The starting design was an 85-residue minibinder that laid its second and third helices against a mostly helical face of its target, a YaaR family protein from Bacillota.

Target sequence: MKIREVGSGHSGAIPAKGPDEKGDKPRVDTGAFRDNLVKANYERHEERIAALMQEIEKQGERLTQSLNLKDLQAFKRSVRDFMDEAVEGMLKYSKDSVLDRRGRHRIYVIVKKINRNLEELTEKMRSDQRDRLDILKKVDSIKGLLVDLYT

Starting binder: SSEEAFNVPGMSPEDKRELEELVREMDRIFREIKDGNLGEEEKERLVDRIFDLVEDFIDDLKKRVNSSIVEKLAKMLLKFVIKNL

Structure prediction before any mutation:
Amino acid sequence: MKIREVGSGHSGAIPAKGPDEKGDKPRVDTGAFRDNLVKANYERHEERIAALMQEIEKQGERLTQSLNLKDLQAFKRSVRDFMDEAVEGMLKYSKDSVLDRRGRHRIYVIVKKINRNLEELTEKMRSDQRDRLDILKKVDSIKGLLVDLYT
Amino acid sequence: SSEEAFNVPGMSPEDKRELEELVREMDRIFREIKDGNLGEEEKERLVDRIFDLVEDFIDDLKKRVNSSIVEKLAKMLLKFVIKNL
């Protein structure tokens, strides 16, 4: 007795060039391979989202302490990267890979709010009387909206 | 929003012209959403039109261009949409 019972993992290599008698490929093997690839890609997407959120947390703290424009631009870039990844994931991994009207509406409402809050943050950072508490509150609001976008 | 942001190698002159027309139409629609005196239902309909325009363009492009180029352009168009919402 060997470990050949897990042949589904190896069958893709064997029948790829083998005699497909009737052009009928093993539907189960093809489906299982596609399902595993989609699952792996989704897990990488989740890892990227988590990593982006951690980076946004770090950059938000740095911006709030430093109150400088370099840290503002880094924070804004990371927020945009998060939005891009989140919305791309919604299109890629939604049911039937189709973004219906409800999903489109959700993107519109939340992304619009994030974009407006980023503009307001930029205006606060350009003010002669920058207030660290105001910046902190805006950063926290943006982080909450990012969570709302992804969930 | 500029042609530099959407410069993707491997597209024919006709495909590039169609892309420029798409971007101009999306810009016009985004201006209506932001500057128009529209109710939320009308804004939602215009957002749906933007997504339809992008999907239709990408679905048509798939017939003529390889999948890696199509995927890159789809990502660039989506970034444009997100930036302008």
């Amino acid at each position: 007795m060997k470990i050949r019972e897990v042949g589904s993992g190896h069958s893709g290599a064997i029948p790829a060039k083998g005699p497909d008698e009737k052009g009928d490929k093993p539907r189960v093997d093809t489906g299982a391979f596609r399902d595993n690839l989609v699952k792996a890609n989704y897990e990488r997407h989740e890892e990227r989202i988590a990593a982006l959120m951690q980076e946004i947390e770090k950059q938000g703290e740095r911006l709030t302490q430093s109150l400088n424009l370099k840290d503002l631009q880094a924070f804004k870039r990371s927020v945009r990267d998060f939005m891009d990844e989140a919305v791309e994931g919604m299109l890629k991994y939604s049911k039937d890979s189709v973004l219906d009207r409800r999903g489109r509406h959700r993107i519109y409402v939340i992304v619009k709010k994030i974009n407006r809050n980023l503009e307001e943050l930029t205006e606060k950072m350009r003010s002669d009387q920058r207030d660290r508490l105001d910046i902190l509150k805006k950063v926290d609001s943006i982080k909450g909206l990012l969570v709302d976008l992804y969930t | 929003s500029s042609e530099e942001a959407f410069n993707v190698p491997g597209m024919s002159p006709e495909d590039k012209r169609e892309l420029e027309e798409l971007v101009r139409e999306m810009d016009r629609i985004f201006r209506e959403i932001k500057d128009g005196n529209l109710g939320e239902e009308e804004k939602e309909r215009l957002v749906d039109r933007i997504f339809d325009l992008v999907e239709d363009f990408i679905d048509d492009l798939k017939k003529r261009v390889n999948s890696s180029i199509v995927e890159k352009l789809a990502k660039m168009l989506l970034k444009f949409v997100i930036k302008n919402l």

On the binder's helix 2, D48, D52 and E55 formed salt bridges with target R104, while F51 rested against target L99 and R104. Helix 3 covered the target from M83 to L91, and the binder's terminal L85 met target Y108 and V111. All structures here were predicted, and the outcomes came from scoring their interfaces rather than from experiments. Edited positions always belong to the binder, and the baseline means the best design so far.

## Round 1

K to Y at position 75 replaced a salt-bridge partner of target E88, and I to T at position 82 shrank a side chain touching target M83 and V87. The pair ranked far worse. No reliable pose emerged, leaving the cause unclear.

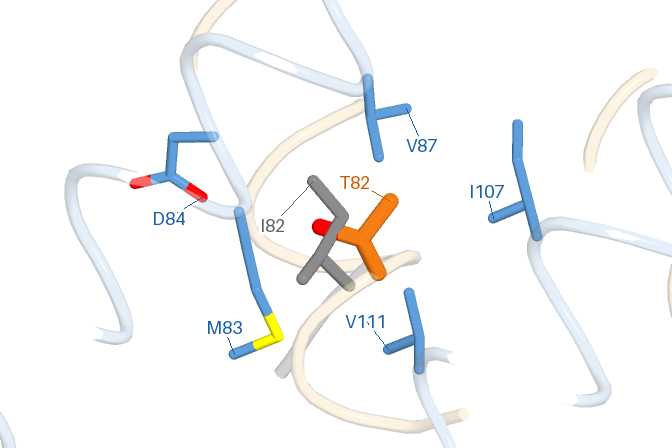
I to T at position 82 is overlaid on the earlier pose near target M83 and V87, with the old side chain gray, the new orange and target residues blue. These views use one predicted model apiece and draw its polar contacts as dashes; the text counts only contacts that most of the models share.

## Round 2

K to Q at position 43 and E to R at position 71 altered residues that grazed target Y108 and K92, respectively. The predicted loss was large. Q43 hydrogen-bonded to target Y108 and K112, while R71 found no lasting partner, perhaps repelled by target K92.

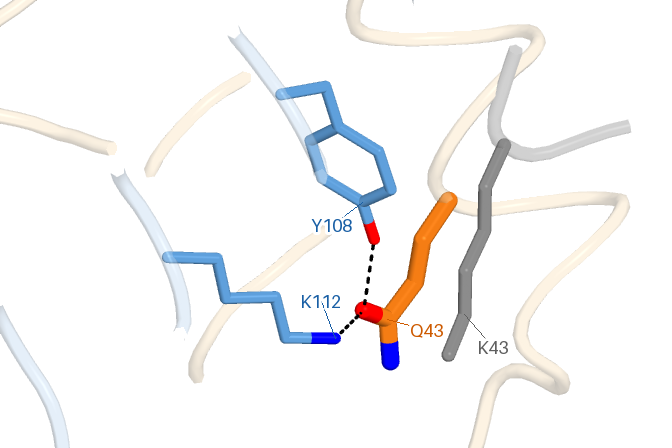
K to Q at position 43 appears beside target Y108 and K112.

## Round 3

D to M at position 52 removed an acid paired with target R104, while K to Q at position 72 changed a residue without steady target contact. Together they were computed to be highly unfavorable. The binder could not be placed confidently, possibly because that salt bridge was gone.

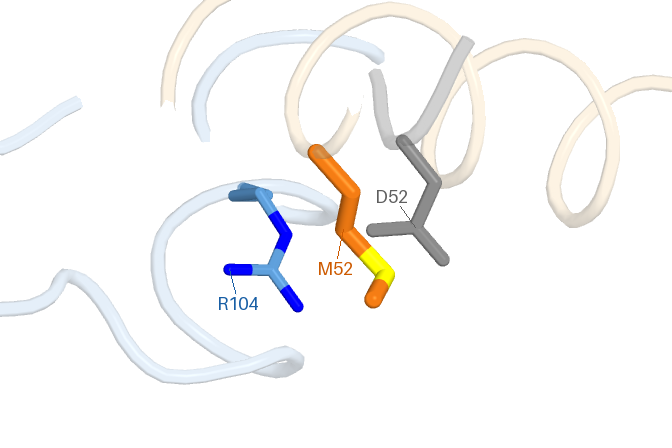
D to M at position 52 is shown with target R104.

## Round 4

V to L at position 47 enlarged a neighbor of target Y108, and L to V at position 78 shortened one of target V87, E88 and L91. This was expected to reduce affinity sharply. Both kept their partners, but binder K75 lost its salt bridge to target E88, and binder I82 its backbone hydrogen bond with target N115, suggesting that helix 3 had shifted.

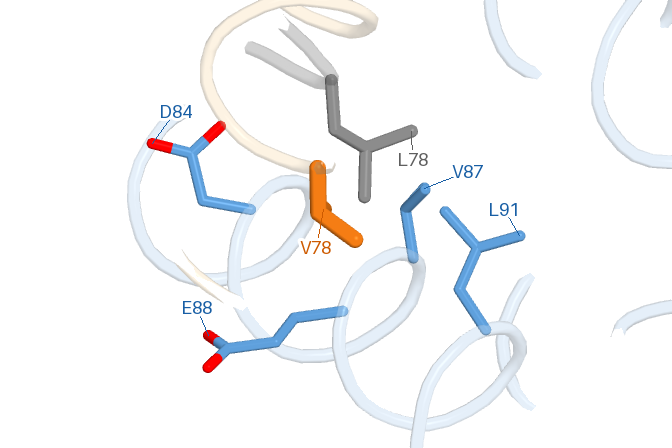
L to V at position 78 is drawn among target V87, E88 and L91.

## Round 5

E to V at position 44 removed a hydrogen-bond partner of target H105, alongside L to I at position 78, over target V87, E88 and L91. The variant ranked worse. V44 touched target H105 and Y108, and I78 kept leucine's neighbors, but the same two helix 3 bonds vanished. Isoleucine and valine both branch near the backbone, a shape that may fit position 78 poorly.

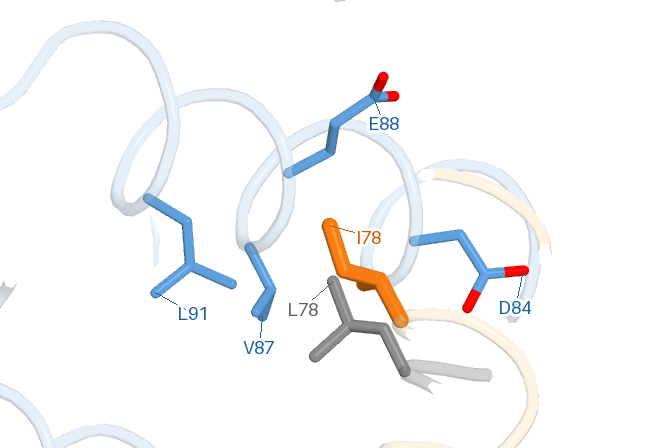
L to I at position 78 faces target V87, E88 and L91.

## Round 6

K to F at position 79, against target D84, came with I to M at position 82, against target M83 and V87. A large predicted loss followed, with no dependable pose. An aromatic ring would plausibly suit the target's aspartate less than a positive lysine did.

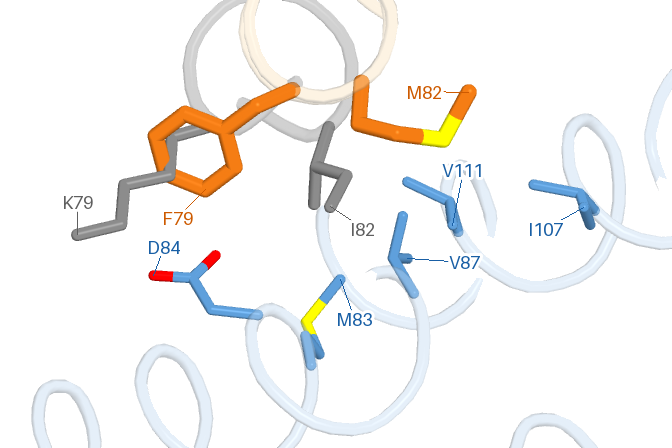
K to F at position 79 and I to M at position 82 appear near target M83, D84 and V87.

## Round 7

K to R at position 79 and I to T at position 82 revisited those contacts with target D84, M83 and V87. The pair was expected to enhance affinity, and both edits entered the baseline.

R79 formed a salt bridge with target D84, and T82 kept target V87 and the backbone bond with N115. Binder E55 gained a hydrogen bond to the backbone of target L99, although binder L78 lost touch with target V87. Arginine's broad charged tip pairs well with carboxylates and may explain the contrast with round 1, which also carried T82, but neither edit was tested alone.

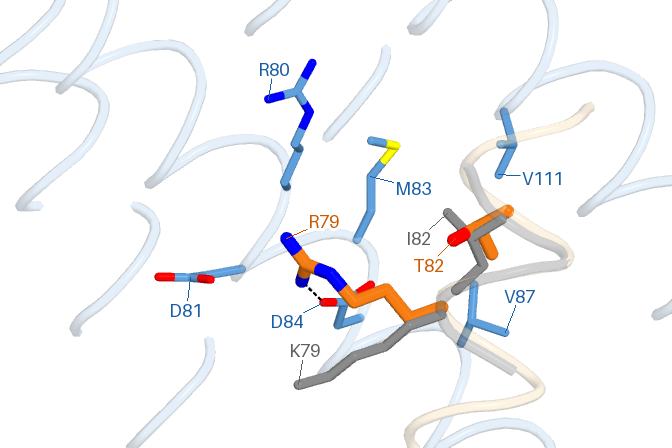
K to R at position 79 and I to T at position 82 are shown with target M83, D84 and V87.

## Round 8

E to L at position 55 replaced an acid contacting target V98, L99 and R104, and L to Y at position 78 enlarged a neighbor of target L91. These edits were predicted to destabilize the complex. L55 only brushed the target, Y78 met target E88 and L91, and binder F51 left target L99. The bulky tyrosine may have held the surfaces apart.

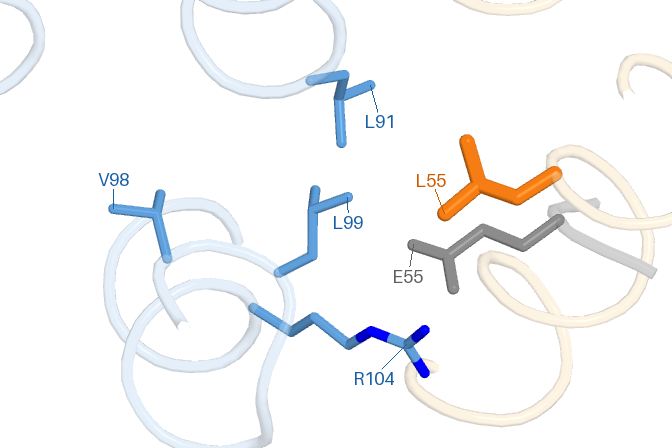
E to L at position 55 is drawn with target L91, L99 and R104.

## Round 9

E to L at position 71 removed what was now a salt bridge to target K92, and K to Y at position 83 changed a residue skimming target N115. The design ranked far worse. L71 still touched target K92 and Y83 reached target R80, but binder D48 lost its salt bridge to target R104, and binder E55 its bond to target L99. The disturbance apparently spread to helix 2.

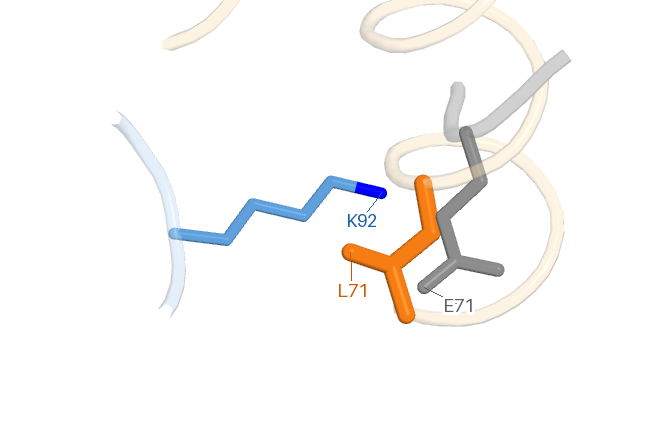
E to L at position 71 appears beside target K92.

## Round 10

D to E at position 48 and E to I at position 55 altered two acids holding target R104. The result was a steep predicted loss. E48 paired with target R101 instead, and I55 leaned on target L99. Even with its charge conserved, the longer acid may have had the wrong reach for R104.

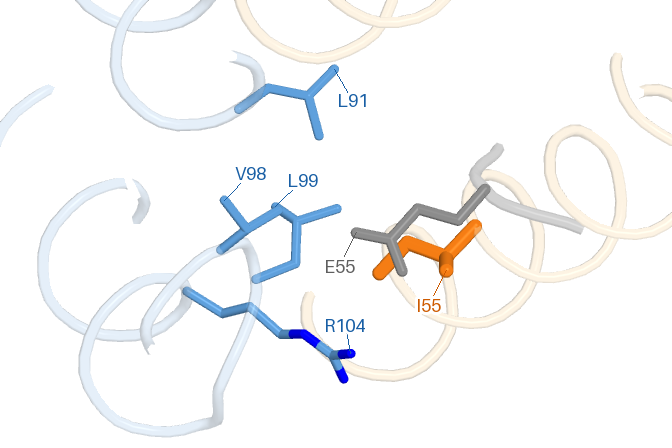
E to I at position 55 is shown near target L99 and R104.

## Round 11

E to A at position 55 and R to Y at position 79 removed salt bridges to target R104 and D84, respectively. They were computed to be strongly unfavorable, and the pose was uncertain. Losing a charge pair on each helix was a plausible cause.

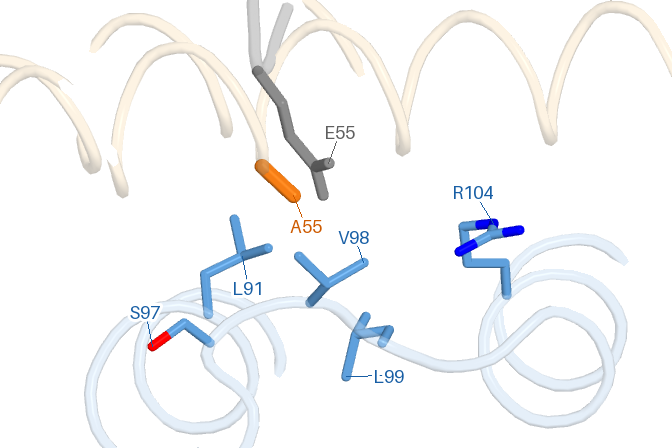
E to A at position 55 is drawn with target V98, L99 and R104.

## Round 12

F to Y at position 51 added a hydroxyl amid target L99, R104 and I107, while R to L at position 79 removed the charge facing target D84. Predicted affinity fell sharply. With no trustworthy pose, a buried hydroxyl and the missing salt bridge both remained possible explanations.

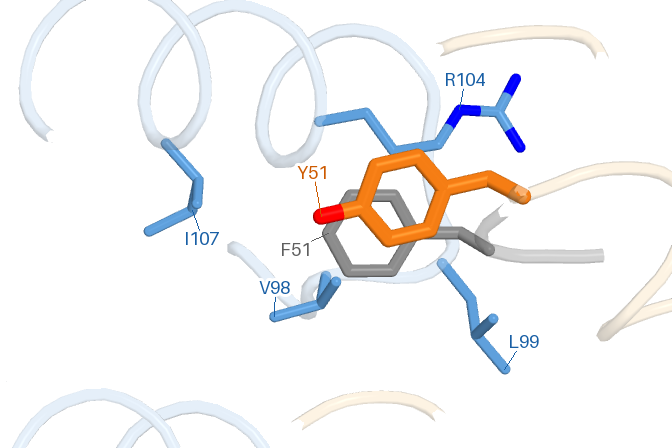
F to Y at position 51 appears among target L99, R104 and I107.

## Round 13

D to E at position 52 and E to L at position 55 changed two partners of target R104. The combination ranked worse. E52 kept its salt bridge and L55 met target L91, but binder D48 lost its backbone hydrogen bond with R104. The longer acid may have nudged that arginine.

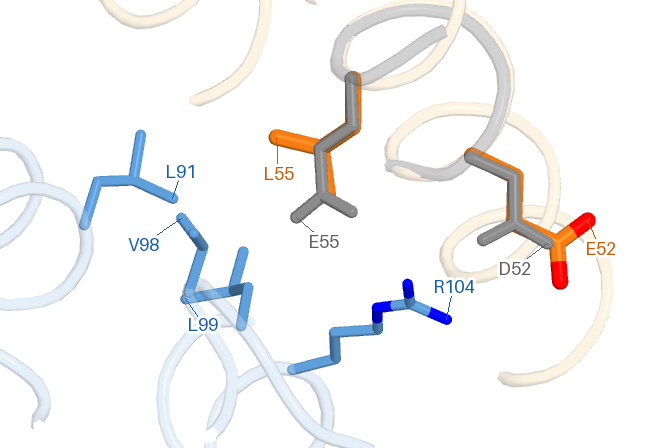
D to E at position 52 and E to L at position 55 are shown with target L91 and R104.

## Round 14

E to L at position 55 again replaced the acid beside target V98, L99 and R104, now with A to R at position 74, which had no steady partner. This brought a predicted gain, and both edits joined the baseline.

L55 settled against target L91, R74 lay along target K92 despite their like charges, and binder K83 reached target R80. Since L55 had appeared in two poorer variants, its companion edits probably mattered. Packing by arginine's long stem may have outweighed the repulsion.

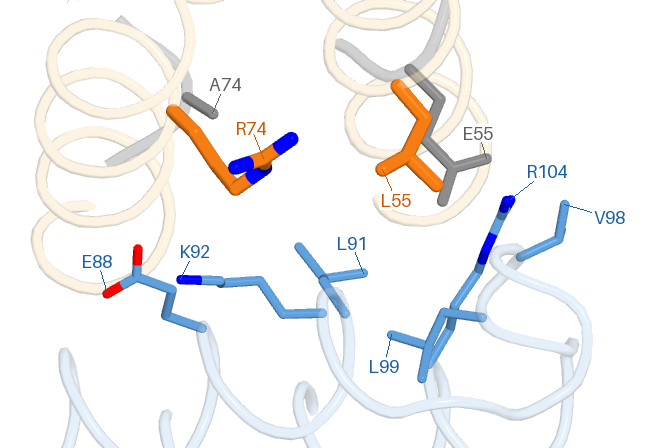
E to L at position 55 and A to R at position 74 appear near target E88, L91 and K92.

## Round 15

L to A at position 78 trimmed a contact with target E88 and L91, and L to F at position 85 enlarged one with target Y108 and V111. The pair was predicted to stabilize the complex and was carried forward.

A78 touched target V87 and E88, F85 kept leucine's partners, and binder I33 reached target Y108. Binder E40 gave up target Y108 and K112 to hydrogen-bond with target H105, replacing binder E44 in that role, while binder K43 approached the like-charged target K112. A smaller residue mid-helix and a larger ring at the end may have let the binder reseat.

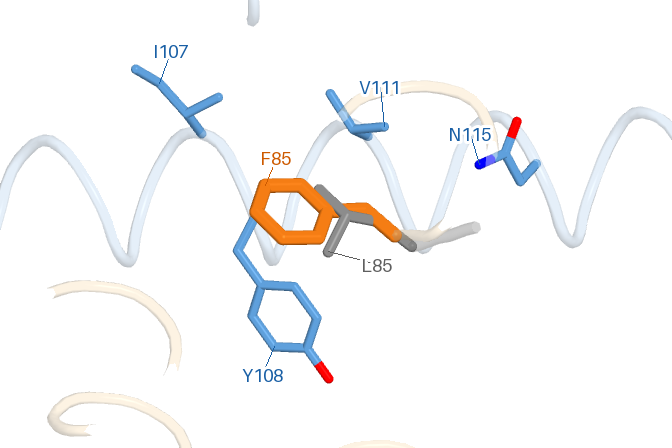
L to F at position 85 is drawn beside target Y108 and V111.

## Round 16

D to Y at position 52 removed a salt bridge to target R104, and R to V at position 74 shortened a residue touching target E88, L91 and K92. Predicted affinity was essentially unchanged, so the baseline stood. Y52 grazed R104 and V74 retained L91 and K92, while binder E71 lost its packing against K92. Relief of charge repulsion may have offset the missing bridge.

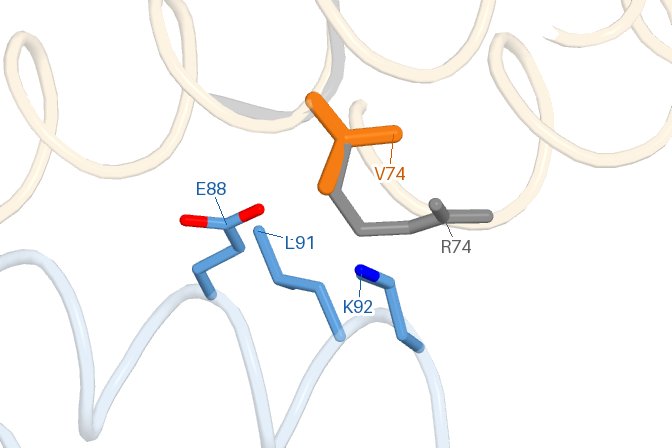
R to V at position 74 is shown near target E88, L91 and K92, with the old binder overlaid on the new pose.

## What the target wants

The best design came from round 15 and ranked far better than the start, with a confidently predicted interface. It carried L55, R74, A78, R79, T82 and F85.

Final binder: SSEEAFNVPGMSPEDKRELEELVREMDRIFREIKDGNLGEEEKERLVDRIFDLVLDFIDDLKKRVNSSIVEKLRKMLARFVTKNF

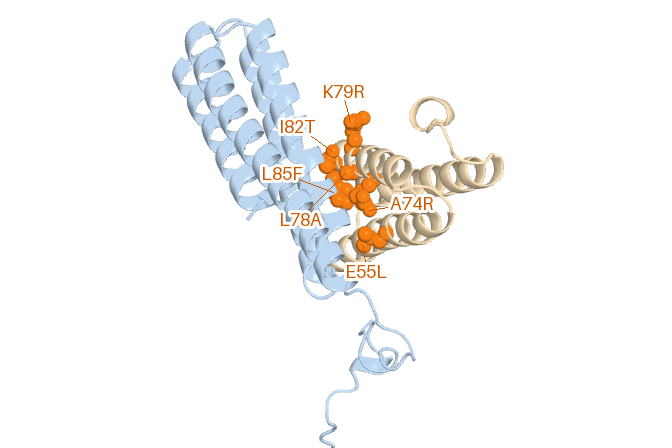
The final complex is shown with the target pale blue, the binder pale orange and side chains that differ from the start as orange spheres.

The predictions favored charge pairs around a nonpolar center. Binder D48 and D52 met target R104, while binder E71, K75 and R79 met target K92, E88 and D84, respectively. Hydrophobic binder residues supplied the packing: F51 against target L91, L99 and I107, L55 against target L91, and V47 and F85 against target Y108. Small side chains at binder positions 78 and 82 suited the surface around target V87.

The predictions disfavored variants with longer acids at positions 48 or 52, an uncharged residue at 79, no acid at 71, or valine, isoleucine or tyrosine at 78. Positions 52 and 74 tolerated one joint replacement. Because every round paired two edits, these preferences for single positions remain inferences.